The target is an alpha/beta fold hydrolase from Bacillaceae, or possibly one domain of it.

Target sequence: MKQTEIILPHYNKNEWLAASFTIPTNIHAILIVCHGLTGNKTGPQMFQKSLAKWLAEEQILVVRFDFRGSGDSSGIFYQTNFKEMITDTELVTNYIQKQYPNKKIFYSGLSIGAIVSTIVAIKKNAPGNIIISSDLAEGTFGTTTQTIRNGEFYLCKRFWEERSSINIRNMLKESSIKSKLFFGEKDSKVKKAAKDMNSILSSKSYKDMDHLFGDYKTRKKLAKDVAEFIKSCLEGL

The site lay along a strand near its N-terminus, from Glu5 to Pro9, and took in Trp16, the loop bearing Lys13 and Asn14, the loop around Asp72, and Tyr95 on a helix. The binder was a nanobody of 115 residues.

Starting binder: QVQLVESGGGLVQAGGSLRLSCAASGFTDPIKVAAWYRQAPGKEREWVAAIGKSGSSTKYADSVKGRFTISRDNAKNTVYLQMNSLKPEDTAVYYCYVASKDIYWGQGTQVTVSA

In silico complex, binder last:
Amino acid sequence: MKQTEIILPHYNKNEWLAASFTIPTNIHAILIVCHGLTGNKTGPQMFQKSLAKWLAEEQILVVRFDFRGSGDSSGIFYQTNFKEMITDTELVTNYIQKQYPNKKIFYSGLSIGAIVSTIVAIKKNAPGNIIISSDLAEGTFGTTTQTIRNGEFYLCKRFWEERSSINIRNMLKESSIKSKLFFGEKDSKVKKAAKDMNSILSSKSYKDMDHLFGDYKTRKKLAKDVAEFIKSCLEGL
Amino acid sequence: QVQLVESGGGLVQAGGSLRLSCAASGFTDPIKVAAWYRQAPGKEREWVAAIGKSGSSTKYADSVKGRFTISRDNAKNTVYLQMNSLKPEDTAVYYCYVASKDIYWGQGTQVTVSA
């Protein structure tokens, strides 16, 4: 297992994405990971970093990256928007396709990051799409600059306008990609959404687990369950 | 033939300063992003700072903010790292990193900060 940290130049040559690669000895599939809002490629309490280690033990190359405005990537958080996050994910996809042209690429996302990863997975006709702790909510989220995290952060008008225009559940319903939702049963909004989405995606729940998967042992089980989903998608090709 | 040559490393006392240079030659495409990484003995290589093509976009690791400054001279095809207020924990091999069409690493230069 090899860890590699790189800086990828963006299409705007003054911008870049910071990425981390967890590379198994033998690569059966590639997983690109989209972090949640206000997060980074390490994730809360090392969530995404820990999953990357366990998934690489299952022969999955894991690519974690920071969206522009987050972590070690260029840009400013308050300018974050969905068009940019989709473009960032596509840039990472294009880089990894060049490095491993014959490997299948899967997408995953946590919370808001799952909306981005699902959009890209549909666009790329991915063999599978992993959704973690996301209700994939639709509707109106606002048209003006708003604060989040009790005023600690704010996001520009464009983020909220783009969020409100995305009908992600309808996009999934119209697509043929295989998607699976993984969530903790204490995450009441996501639990309800899983029931509502029962006809468009499968799901797996974890008893006594919260939005961020706070329990280390359950995170390890999540990694194994994600690896099994990826394997099942590969066998169906 | 692409080459990255780091210079400016050495031994310095805590509180001192060093300036690293990375001269790039043999590139057929413009250098887009440049960065510095470092690796201390027994540790993983870590990112220190990055700079975009124009030089106006810079970012630093939290451990070096306010002490280190990355810059570039596009006419000389050279990337710099000014290191001030050096601490023993800054002791590492420092690597130049350049992205153009492809990604390139320098061979590294040793920086040693004595207490």

Both chains are numbered sequentially, without an antibody numbering scheme. All structures and effects on binding described here came from computational prediction rather than laboratory measurement.

At the start, the binder's CDR1 lay against the target's Ile7, Pro9, Lys13 and Trp16. CDR2 covered Trp16 and hydrogen-bonded to Lys13, Asn14, Gly71 and Ser73, while CDR3 met Ile7, Pro9 and Tyr95. Each mutant was made from the running best and compared with it.

With K32E, the binder was predicted to bind the target more readily. Lys32 in CDR1 had rested against the target's Pro9 and Lys13, putting two positive charges together. Glu32 kept both contacts and formed a salt bridge with Lys13. The close approach of the binder's Lys53 to Lys13 also eased, although the binder's Trp47 lost touch with Ile7. A better match of charges was the likely benefit, and this mutant became the running best.

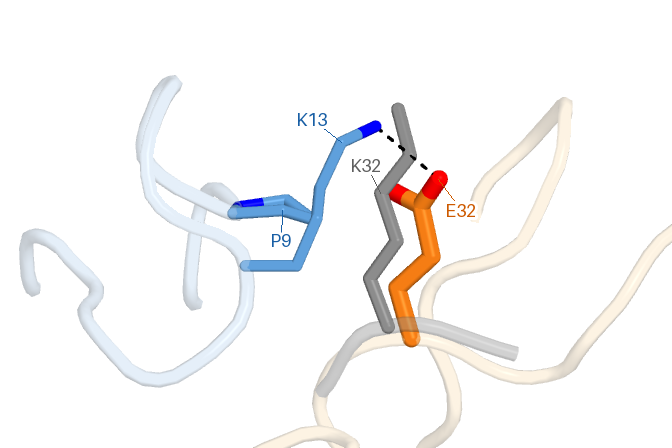
K32E beside the target's Pro9 and Lys13, with the old side chain in gray, the new one in orange and target residues in blue. Here and below, any dashes link polar atoms that lie close in one sampled model; the description keeps to bonds found in a majority of the models.

The binder was next altered by E32L, and its modelled grip stayed about the same. Leucine still lay against the target's Pro9 and Lys13, but the salt bridge was gone and the binder's Lys53 again sat near the like charge of Lys13. Since a neutral residue did about as well as glutamate, the earlier gain probably owed more to removing lysine than to forming the bridge. Glu32 was kept.

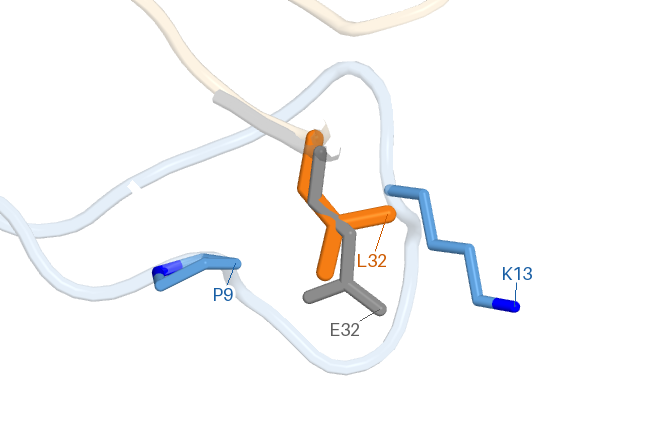
E32L with the target's Pro9 and Lys13.

Weaker binding was computed for Y97F. Tyr97 in CDR3 had packed against the target's Ile6 and Ile7 and hydrogen-bonded to the Ile7 backbone. Phenylalanine preserved the packing but lacked the hydroxyl for that bond, which was the apparent cause of the loss. An exposed strand edge offers backbone groups that a well-placed polar atom can satisfy. Tyrosine stayed.

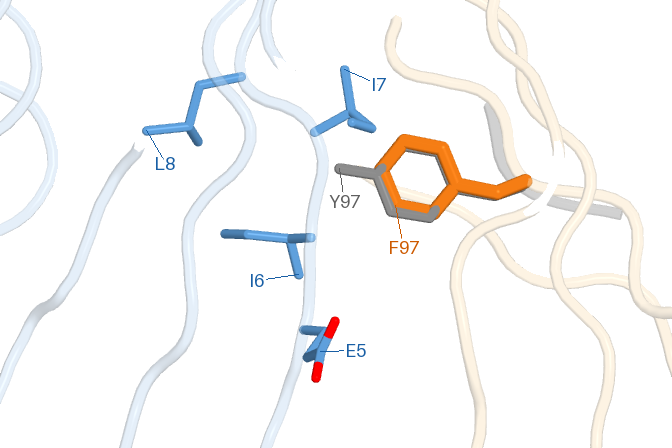
Y97F along the target strand from Glu5 to Leu8.

S54G, within CDR2, disfavored binding in the prediction. Ser54 had held the target's Asn14 through both its backbone and its side chain. Glycine retained only the backbone bond, and the neighboring Lys53 lost its own backbone bond to Asn14. The serine therefore seemed to supply a polar contact and to steady the loop, so it was retained.

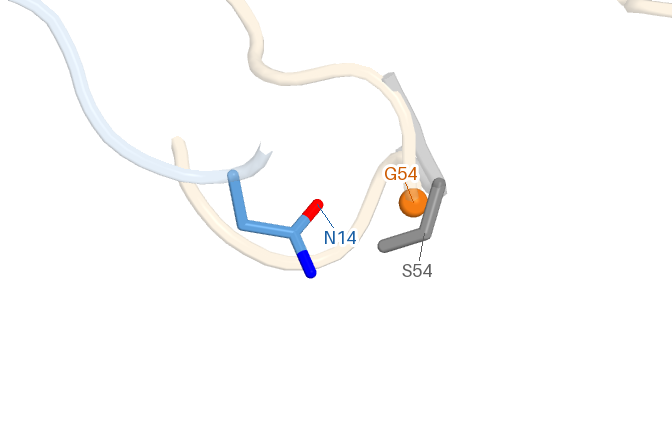
S54G next to the target's Asn14.

For the A50Q mutant, predicted affinity declined sharply. Ala50 in CDR2 had sat against the target's Trp16, and with glutamine there the complex could not be modelled reliably. No new contacts could be read, but a longer, polar side chain plausibly had no room against the indole ring. The substitution was dropped.

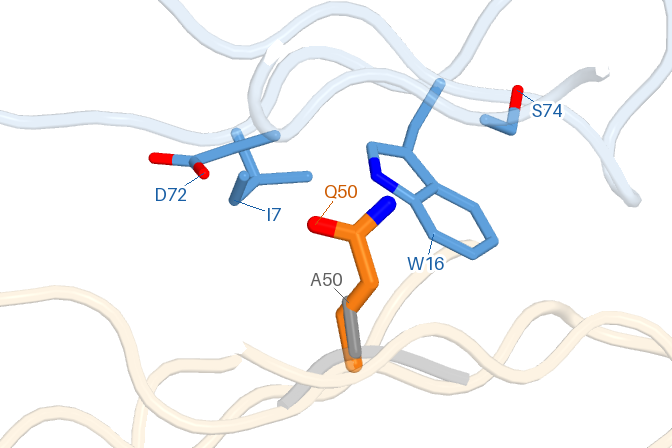
A50Q laid onto the earlier design's pose, near the target's Ile7, Trp16, Asp72 and Ser74.

Carrying V33P, the binder was expected to bind far less readily. Val33 in CDR1 had nestled among the target's Ile7, Pro9 and Trp16, and the proline mutant found no dependable binding position. Proline has a different shape and restricts the backbone, either of which could have spoiled a close hydrophobic fit. Valine remained.

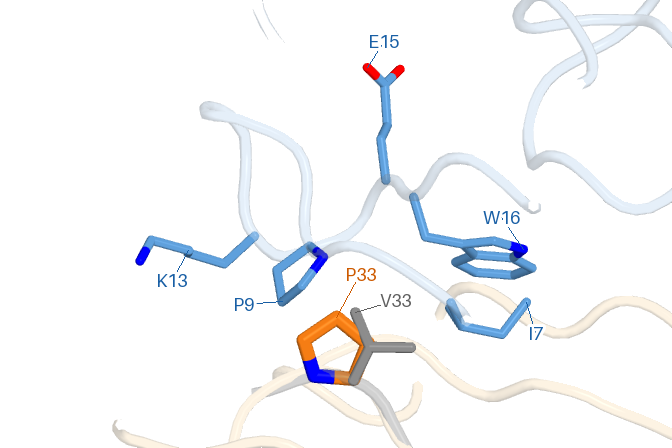
V33P superimposed on the earlier design's pose, with the target's Ile7, Pro9 and Trp16 among the residues around it.

The same position was altered by V33Y, and the predicted grip loosened greatly. Again no trustworthy arrangement emerged to replace valine's contacts with the target's Ile7, Pro9 and Trp16. The aromatic ring was probably too large. Together with the proline result, this suggested a space closely matched to valine, which was kept.

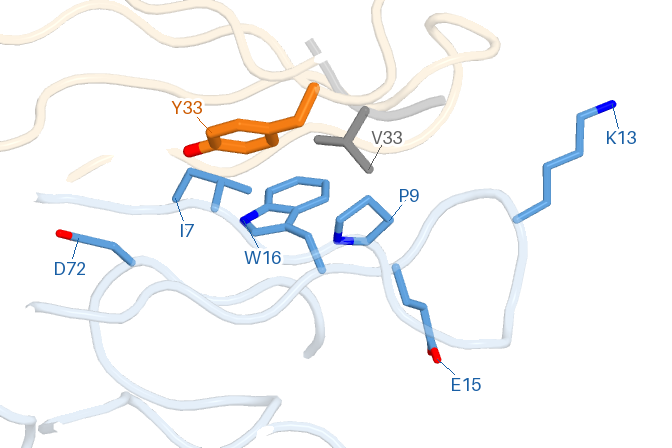
V33Y amid the target's Ile7, Pro9, Lys13 and Trp16.

Much weaker binding was computed for G55K. Gly55 in CDR2 had only grazed the target's Asn14, and lysine made no consistent contact. The changes appeared next door, where the binder's Lys53 and Ser54 each lost a hydrogen bond to Asn14, and Lys53 came close to the positive charge of Lys13. Glycine may have permitted a turn that lysine could not easily adopt. The running best was unchanged.

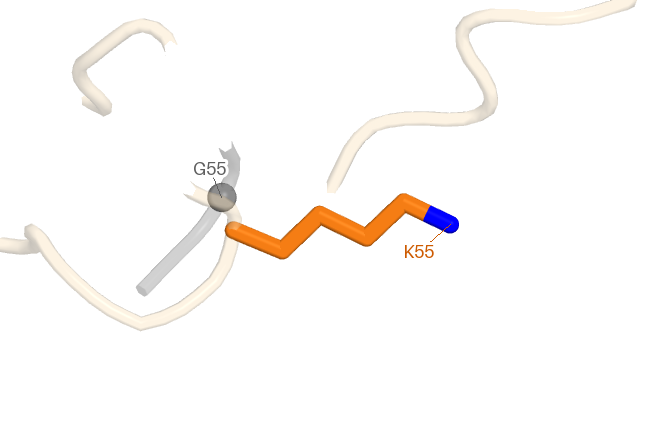
G55K, with no target residue near enough to be drawn.

I51L, also within CDR2, strongly disfavored modelled binding. Isoleucine and leucine alike only brushed the target's Trp16, and the one other difference was that the binder's Lys53 moved near Lys13. The contacts did not explain so large a loss. Ile51 was retained.

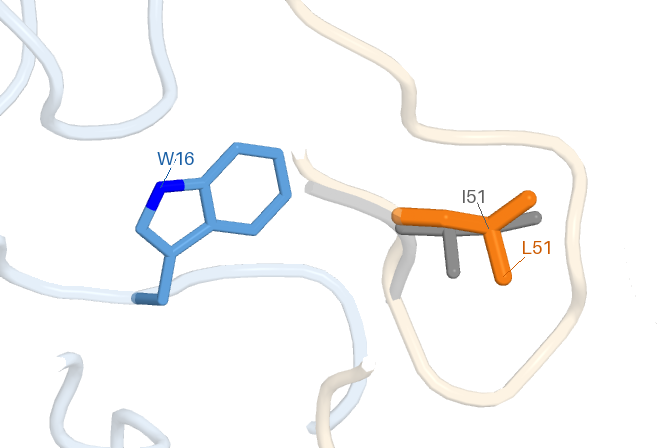
I51L near the target's Trp16.

For the A50K mutant, predicted affinity fell steeply. The contact between Ala50 and the target's Trp16 gave way to a complex too uncertain to interpret. Lysine thus fared as glutamine had, consistent with a spot too cramped or too nonpolar for long, polar side chains. Alanine stayed.

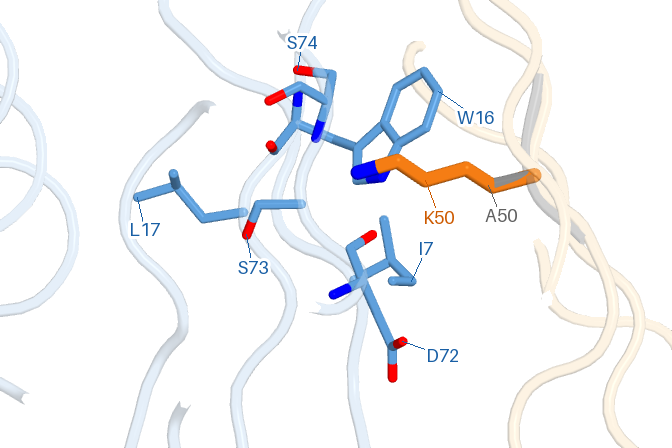
A50K laid onto the earlier design's pose, near the target's Ile7, Trp16 and Asp72 to Ser74.

With A99W, the binder was predicted to engage the target more readily. Ala99 in CDR3 had reached only the target's Pro9, whereas tryptophan spread across Leu8, Pro9 and Tyr95. The broad ring apparently covered hydrophobic surface between strand and helix that a methyl group had left unused. K32E/A99W became the running best.

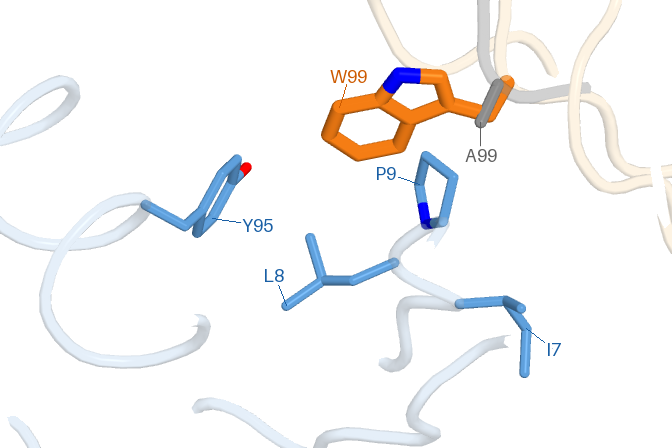
A99W with the target's Ile7, Leu8, Pro9 and Tyr95.

That design was altered by G52S, and its modelled grip loosened. Gly52 in CDR2 had lain just within reach of the target's Lys13, Asn14 and Trp16. Serine pressed against Asn14, and the binder's Ser56 gained a hydrogen bond to it. However, Lys53 lost its backbone bonds to Lys13 and Asn14, and Glu32 no longer packed against Lys13. Even a small side chain seemed to displace the loop, so glycine was kept.

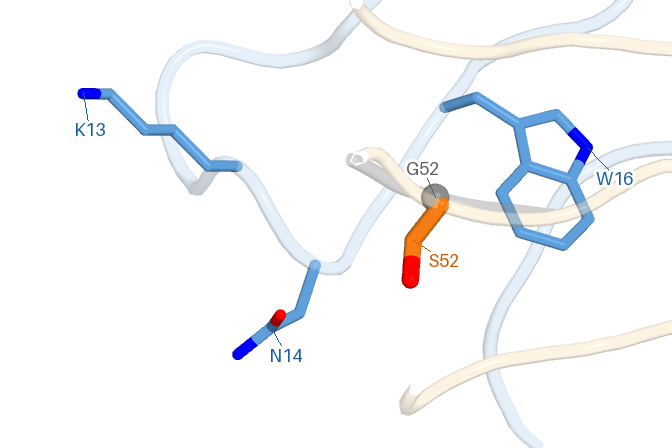
G52S facing the target's Lys13, Asn14 and Trp16.

Far weaker binding was computed for G52L. Where glycine had lightly met the target's Lys13, Asn14 and Trp16, leucine left the binder without a credible placement. A greater loss with a larger side chain supported the idea of crowding, and the substitution was discarded.

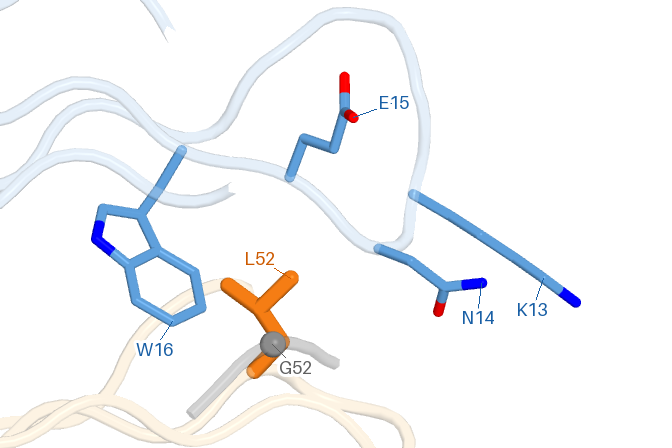
G52L beside the target's loop from Lys13 to Trp16.

I103P, within CDR3, favored binding in the prediction. In the running best, Ile103 had packed against the target's Ile6. Proline made only glancing contact with Ile6 and Tyr95, but the binder's Trp99 now extended onto Ile6. Proline may have made room for the tryptophan or stiffened the loop in a suitable shape. K32E/A99W/I103P became the running best.

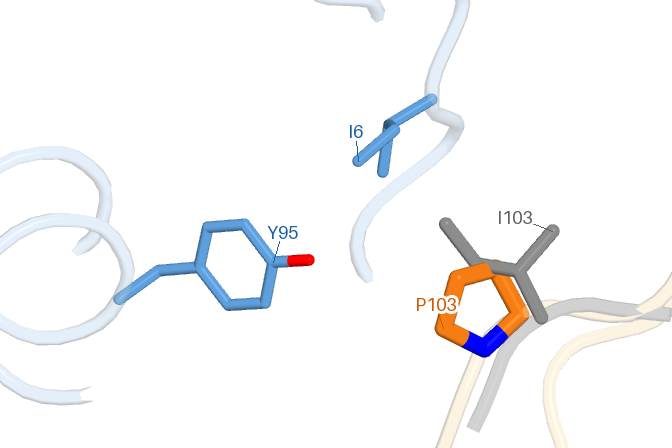
I103P with the target's Ile6 and Tyr95.

For the G52Y mutant, predicted affinity dropped sharply. Tyrosine lay against the target's Lys13 and Asn14, which glycine had scarcely reached. Yet the binder's Val33 came away from Trp16, and Lys53 and Ser54 lost their backbone bonds to Asn14. As with serine and leucine, added bulk appeared to cost more than it contributed. Gly52 remained.

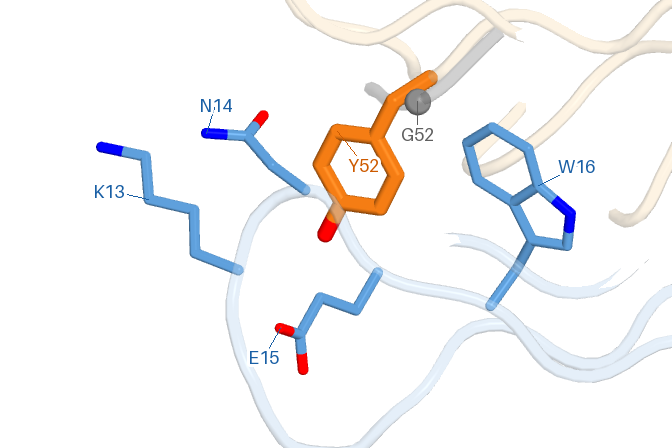
G52Y against the target's Lys13, Asn14, Glu15 and Trp16.

Bearing A35S, the binder was expected to bind about as before. Alanine and serine at this CDR1 position both only skimmed the target's Ile7, and the added hydroxyl found no partner on the target. Ala35 was kept.

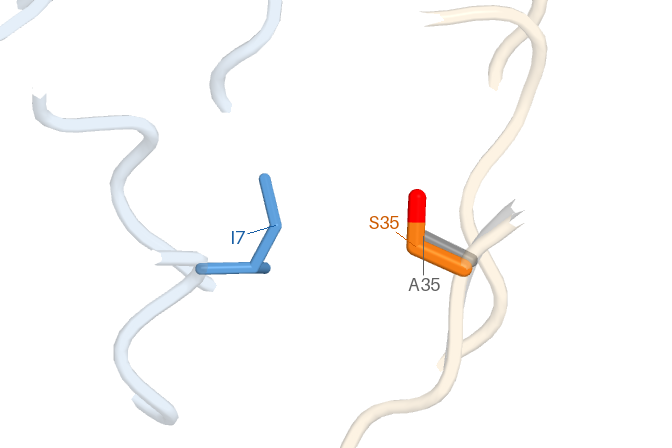
A35S near the target's Ile7.

The best design overall was K32E/A99W/I103P, with a confidently modelled interface and far better predicted binding than the starting nanobody.

Final binder: QVQLVESGGGLVQAGGSLRLSCAASGFTDPIEVAAWYRQAPGKEREWVAAIGKSGSSTKYADSVKGRFTISRDNAKNTVYLQMNSLKPEDTAVYYCYVWSKDPYWGQGTQVTVSA

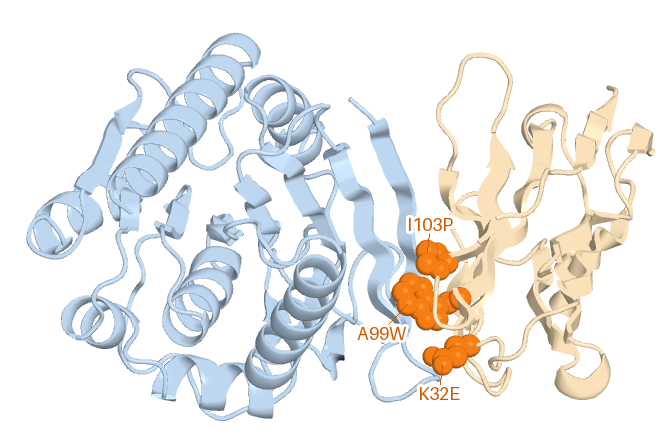
The final complex, with the target in pale blue, the binder in pale orange and the side chains that differ from the start as orange spheres.

The predictions favored a binder that covered the target's hydrophobic stretch from Ile6 to Pro9, together with Trp16 and Tyr95, using side chains sized to each spot. There was room for tryptophan at binder position 99, helped by proline at 103, while the region around Trp16 suited compact Val33 and Ala50. Beside the target's Lys13, position 32 did better with glutamate or leucine than with lysine. The hydroxyls of Tyr97 and Ser54 were preferred for bonding to the target's Ile7 backbone and Asn14, respectively. The final model also had the binder's Lys59 bonded to the backbone of Gly71 and Ser73, and its Glu44 paired with Lys49, though neither position was varied.

The predictions argued against proline or a large ring at 33, long polar residues at 50, and even the modest change of Ile51 to leucine. They also favored keeping Gly52 and Gly55, which made little contact themselves but appeared to let CDR2 hold its hydrogen bonds to the target's Lys13 and Asn14.